Side-chain changes in a minibinder against glutathione S-transferase stcT

The starting design was a 69-residue minibinder that laid two helices and an N-terminal loop against the C-terminal domain of glutathione S-transferase stcT from Emericella nidulans. All structures and outcomes described here were computed, not measured, and real binding may differ.

Target sequence: TGQEYASIIRWMAFGITEILPALGGWFNPLIGRANFNADNIYQSKDDTLARLKILDNHLCGREYLVGETLSLADLFVLGIVQGAFRFFLDKRWRDEHRNLSTWFERVHALPIVVDVAGPPVLAEYEMPI

Starting design: NNPPFTVEELEFIISMLEGLWDETKAEYDALPDPDDPEAVALDNHLLGRDDQYQFLVEARKRLKEELAA

Predicted complex (target, then binder):
């Protein structure tokens, strides 16, 4: 529907404008792709986690980001958050944010996602700053 | 089971990311000091968009291969 289409656009925009830059500011310095500044990295981590909490809250009682079925919003946002689950979001965090973590496992299980990214890799420990 | 999206939808999103990258790159290039916190933030954004772009391009490739089979 038109309302569902607008919601899909809003979640994709949230991912690309809010989550992705914050995650980049956390991840890229740690792998040598950007300058290391501890204060900036910690701020980026805090921003990332706050924005992921917004997703977790939204997914309470929902299987997918928009409506009752898989949509482009799920694929797009999964591509953005995949690295966070791989390198940062350890078991303690995932246990505290079950809605988002369950959603991630569900969407990552899609054959097209497994074909592109391989099986899910879930961080055992947060990559240290 | 058909995915809830098509090759055309992926192509639309990929094209949108290309445009956003171009805009962000232009903004980055306009800043005189690459070590400025604003310039560093833009560069991190460009790097993250490259990763997302490649994910979507590979998804498009796999969907096209699946439909051709």

Much of the interface was hydrophobic. The binder's loop residues P4 and F5 rested on a patch around target L70, L72 and L75, while I13 and L17 of its first helix covered target M12, I16, L72 and F76. Its second helix began with polar contacts, including a hydrogen bond from N44 to target N28 and a salt bridge from D51 to target R33. Farther along, binder Q52, F55 and L56 lay against the target helix that carries L75, F76, G79 and I80.

The starting design served as the first lead, and the binder mutation Q52S produced no net change in predicted binding. Glutamine had hydrogen-bonded to the backbone of target F76 and packed against G79 and I80. Serine gave up that packing but touched F76 and bonded to the backbones of both F76 and I80, suggesting that a short polar side chain could do comparable work. The mutation was not kept.

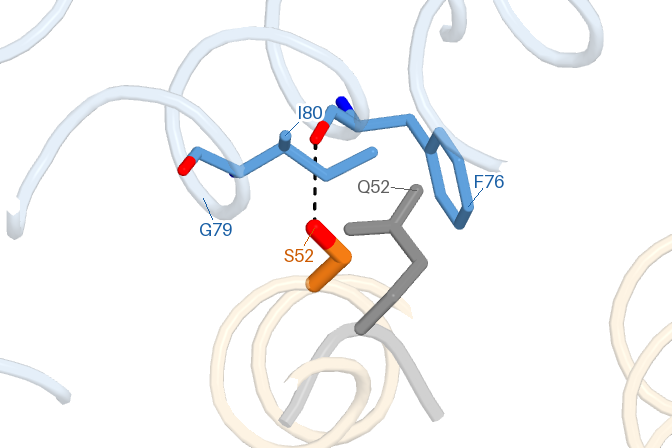
Q52S beside target F76, G79 and I80, with the old binder laid onto the new pose, the old side chain gray, the new one orange and target residues blue. These views use one predicted model apiece and draw its polar contacts as dashes; the discussion ignores those that don't recur across predictions.

In mutant E58Y, predicted binding was about preserved. Glutamate, on the second helix, had rested against target V116. The tyrosine variant could not be placed reliably on the target, so the tie had no structural explanation, and the current lead stayed unchanged.

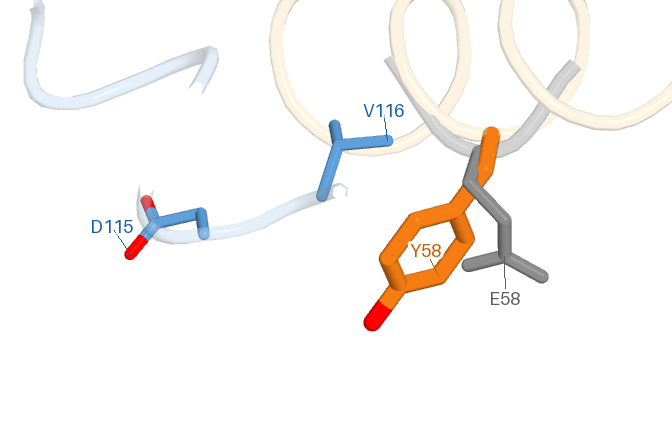
E58Y beside target D115 and V116.

The Q52M variant underperformed the current lead in predicted binding and was set aside. Methionine cannot donate the hydrogen bond that glutamine made to the backbone of target F76. That may account for the loss, although the modelled complex was too uncertain to show what methionine did instead.

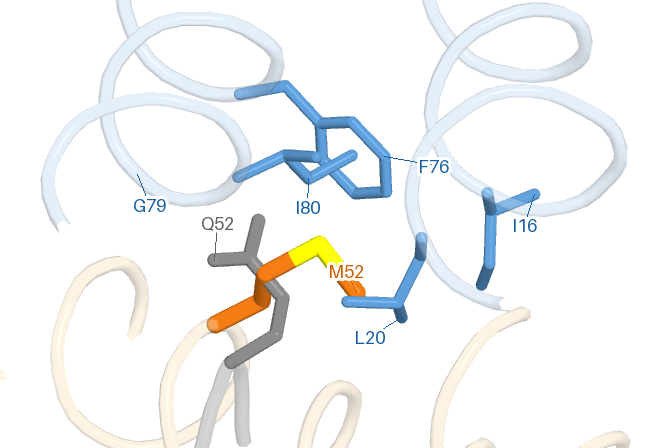
Q52M among target I16, L20, F76, G79 and I80.

Against the current lead, I13A was predicted to win on binding by a wide margin. Isoleucine, on the first helix, had touched target M12, L72 and F76, and alanine still reached L72 and F76. Elsewhere, binder F5 gained contact with target L70 and L110, and binder F12 with target I9. The branched isoleucine had probably propped the helix away from the surface, whereas a methyl group let its neighbours settle. This variant became the current lead.

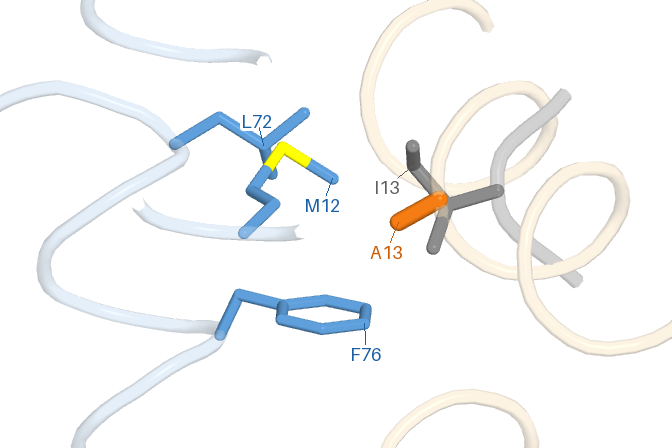
I13A facing target M12, L72 and F76.

Introduced into this new lead, F55Y produced a large loss in predicted binding. Tyrosine retained the phenylalanine's packing against target L75, G79 and V116 and added a hydrogen bond to the L75 backbone. Among several shifts elsewhere, binder L47 lost its backbone hydrogen bond to target R33. Burying a hydroxyl in a nonpolar site may have cost more than the new bond repaid, and phenylalanine was retained.

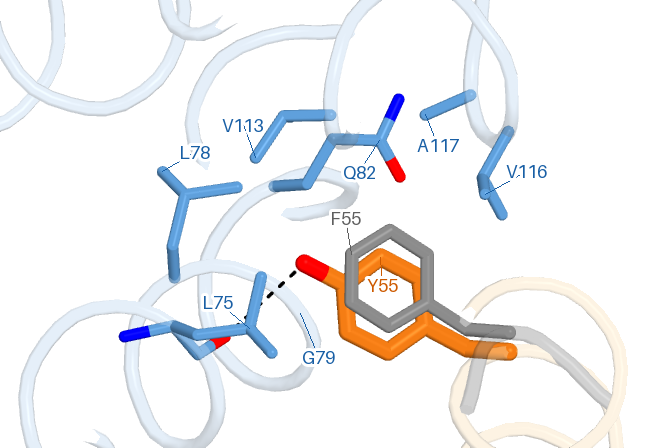
F55Y among target L75, G79, V116 and their neighbours.

In mutant E9L, predicted binding was sharply diminished. Glutamate, on the first helix, had packed against target L72, which leucine only grazed. A hydrophobic partner thus did not guarantee a better fit for a hydrophobic side chain. The position may need the longer reach or polar tip of glutamate, which stayed in place.

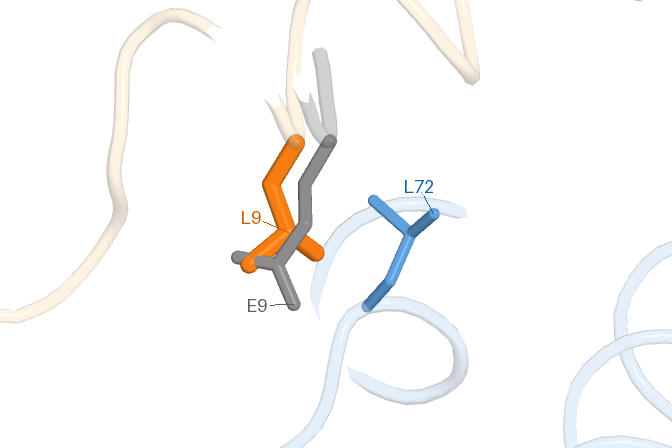
E9L beside target L72.

The F5L variant fell short of the current lead in computed binding and was dropped. From the binder's loop, phenylalanine had spread across target L70, S71, L72, L75 and L110. Leucine reached only L70 and L75, and binder P4 also lost its contact with target L70. The broad ring apparently covered this patch in a way that a smaller aliphatic group could not.

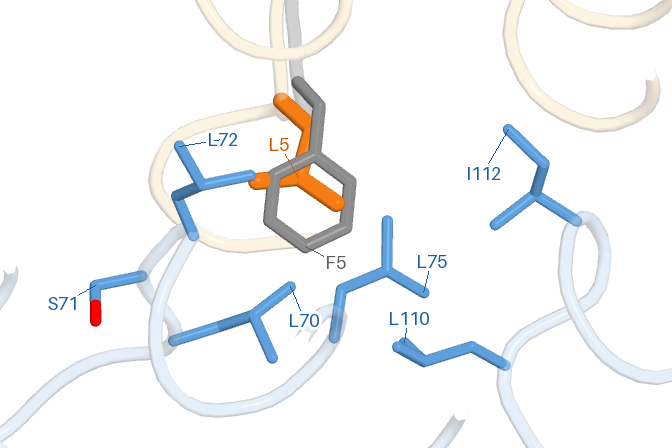
F5L over target L70, S71, L72, L75, L110 and I112.

In the next step, D43R was predicted to beat the current lead on binding. Aspartate, early in the second helix, had made no consistent contact with the target. Arginine hydrogen-bonded to the backbone of target R33, while binder L47 lost its own backbone bond to that residue. Arginine's length and hydrogen-bond donors probably let it reach a loop carbonyl that aspartate could not use. D43R was carried forward with I13A.

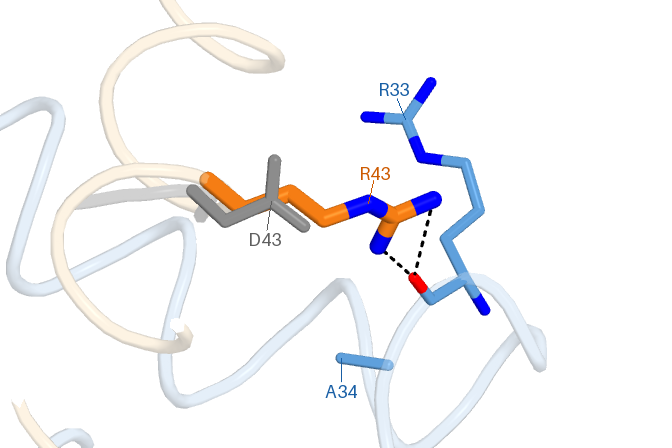
D43R beside target R33 and A34.

Added to that design, L17I brought no net change in expected binding. Both isomers packed from the first helix against target I16 and F76, although binder R49 lost contact with I16 in the variant. The site seemed indifferent to where the side chain branched, and leucine remained.

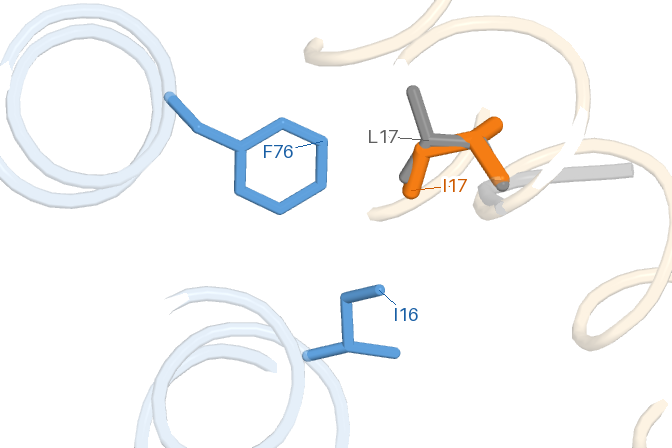
L17I facing target I16 and F76.

Mutant R49I showed enhanced binding in the prediction. Arginine, on the second helix, had lain against target I16, whereas isoleucine merely brushed target L20. Binder H45 gained packing against that same leucine, and binder D35 lost its hydrogen bond to target N35. These contacts did not clearly explain the gain, though removing a charge from beside hydrophobic residues may have helped. R49I joined I13A and D43R in the current lead.

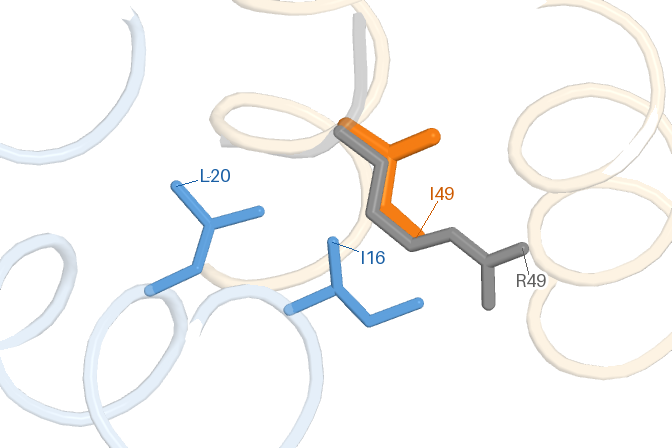
R49I near target I16 and L20.

The Q52Y variant's predicted binding fell far below that of the current lead. Tyrosine still packed against target F76, G79 and I80, but its backbone hydrogen bonds went to L75 and F76 instead of F76 and I80. Binder A13 also lost contact with target L72, despite added contacts along the second helix. Taken with serine and methionine, this suggested a site suited to a hydrogen-bonding side chain with little bulk. Glutamine was kept.

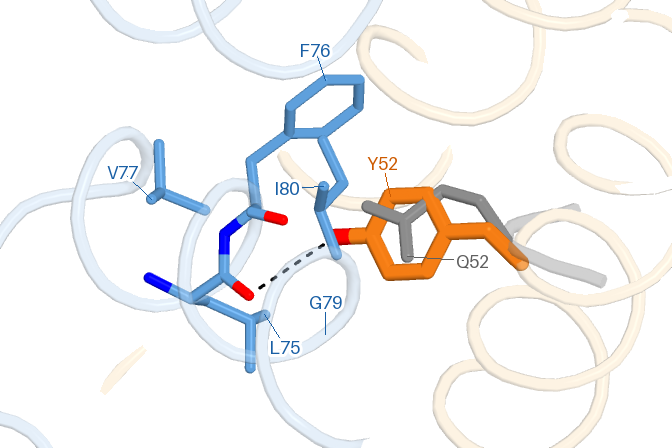
Q52Y against target L75, F76, V77, G79 and I80.

Against the current lead, E9Q was predicted to tie on binding, and it was not adopted. Glutamine packed against target L72 just as glutamate had. Since leucine had fared so poorly here, shape or polarity probably mattered more than the negative charge.

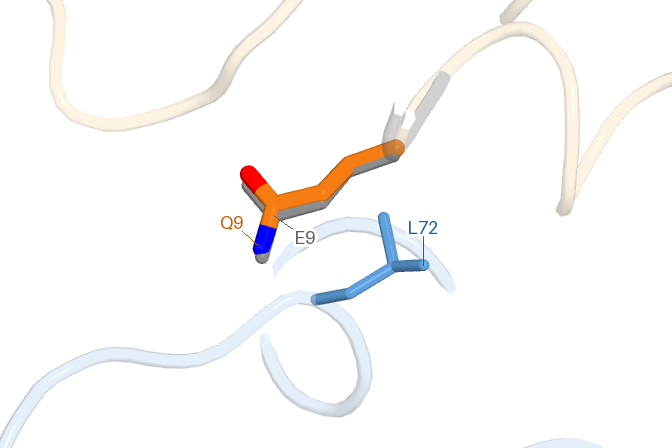
E9Q beside target L72.

Introduced into the current lead, F55Q caused a steep drop in modelled binding and was discarded. Glutamine hydrogen-bonded to the backbone of target G79 but gave up the ring's packing against L75, G79 and V116. Nearby, binder Q52 lost its hold on target I80 and its packing against F76. With both tyrosine and glutamine, a new hydrogen bond had accompanied a large loss, implying that this site preferred a wholly nonpolar side chain.

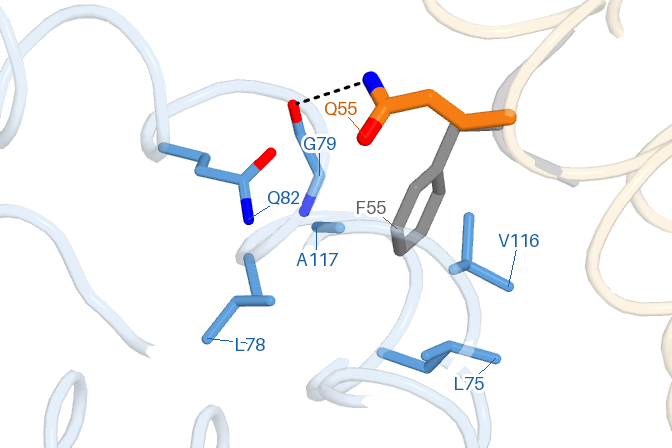
F55Q among target L75, G79, V116 and their neighbours.

In mutant N44H, predicted binding was essentially preserved. Histidine kept the asparagine's packing against target G24 and its hydrogen bond to N28, and added a bond to the G24 backbone and packing against G25, N28 and P29. Binder H45, however, lost contact with target L20, which may have offset these additions. Asparagine stayed.

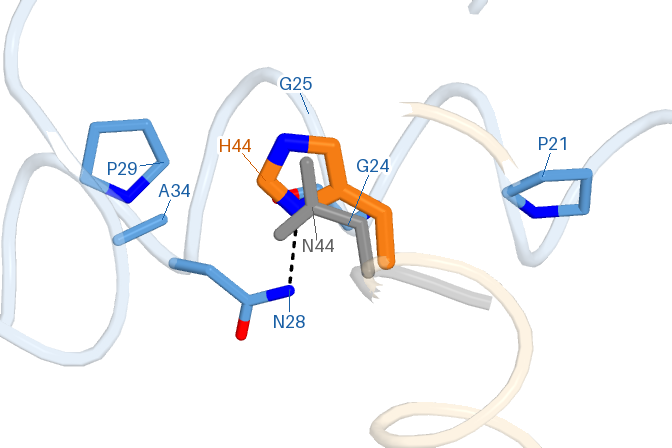
N44H near target G24, G25, N28 and P29.

The H45Y variant paralleled the current lead in computed binding and was not carried forward. Like histidine, tyrosine hydrogen-bonded to the backbone of target I16 and lay against target L20 and P21. Its extra packing against I16 brought no evident benefit, so either polar ring seemed adequate.

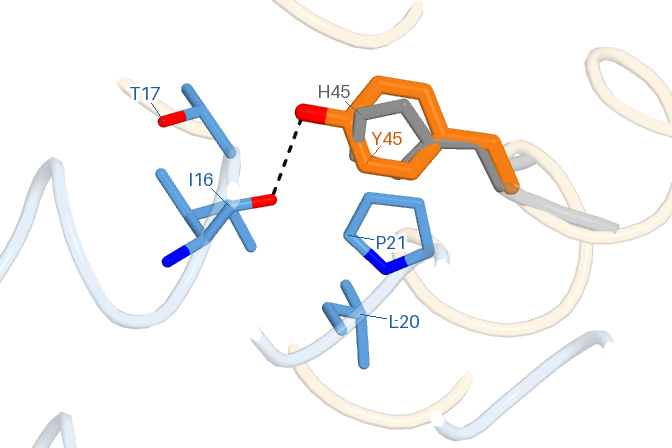
H45Y beside target I16, T17, L20 and P21.

Set against the current lead, D51E was expected to bind about equally well. Both acids formed the salt bridge from the second helix to target R33, whose flexible side chain could presumably accommodate the extra methylene group. Aspartate was retained.

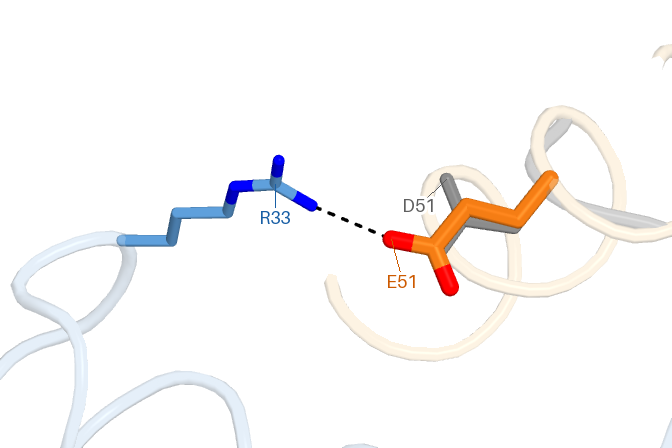
D51E opposite target R33.

The best design overall carried I13A, D43R and R49I. Its interface was modelled with confidence, and its predicted binding was far better than that of the starting design.

Final design: NNPPFTVEELEFAISMLEGLWDETKAEYDALPDPDDPEAVALRNHLLGIDDQYQFLVEARKRLKEELAA

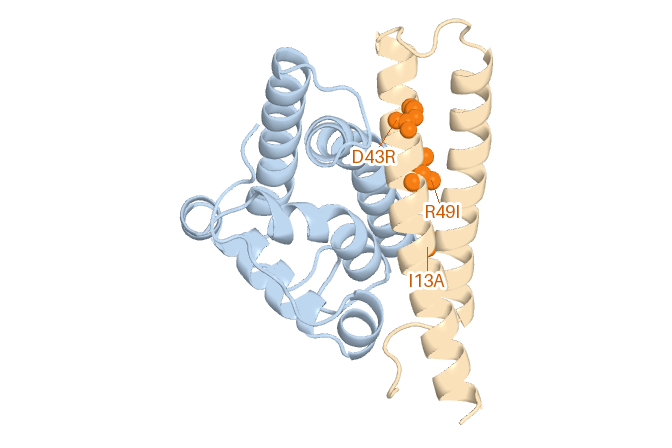
The whole final complex, with the target pale blue, the binder pale orange and the side chains introduced by I13A, D43R and R49I as orange spheres.

The predictions favored a binder that fitted closely over the hydrophobic surface around target L72, L75, F76 and G79. On the binder, this meant phenylalanine at positions 5 and 55, a small alanine at 13, and leucine or isoleucine at 17. Binder position 52 suited glutamine or, in the starting design, serine, each able to hydrogen-bond to the target backbone, and position 9 suited glutamate or glutamine. Toward the start of the second helix, the predictions preferred arginine at 43, within reach of the target R33 backbone, and isoleucine over arginine at 49. Binder positions 44, 45 and 51 accepted substitutes that kept their polar contacts. The changes to avoid, by these predictions, were a bulky branched residue at 13, leucine at 5 or 9, methionine or tyrosine at 52, and a polar group at 55, even one that made a new hydrogen bond.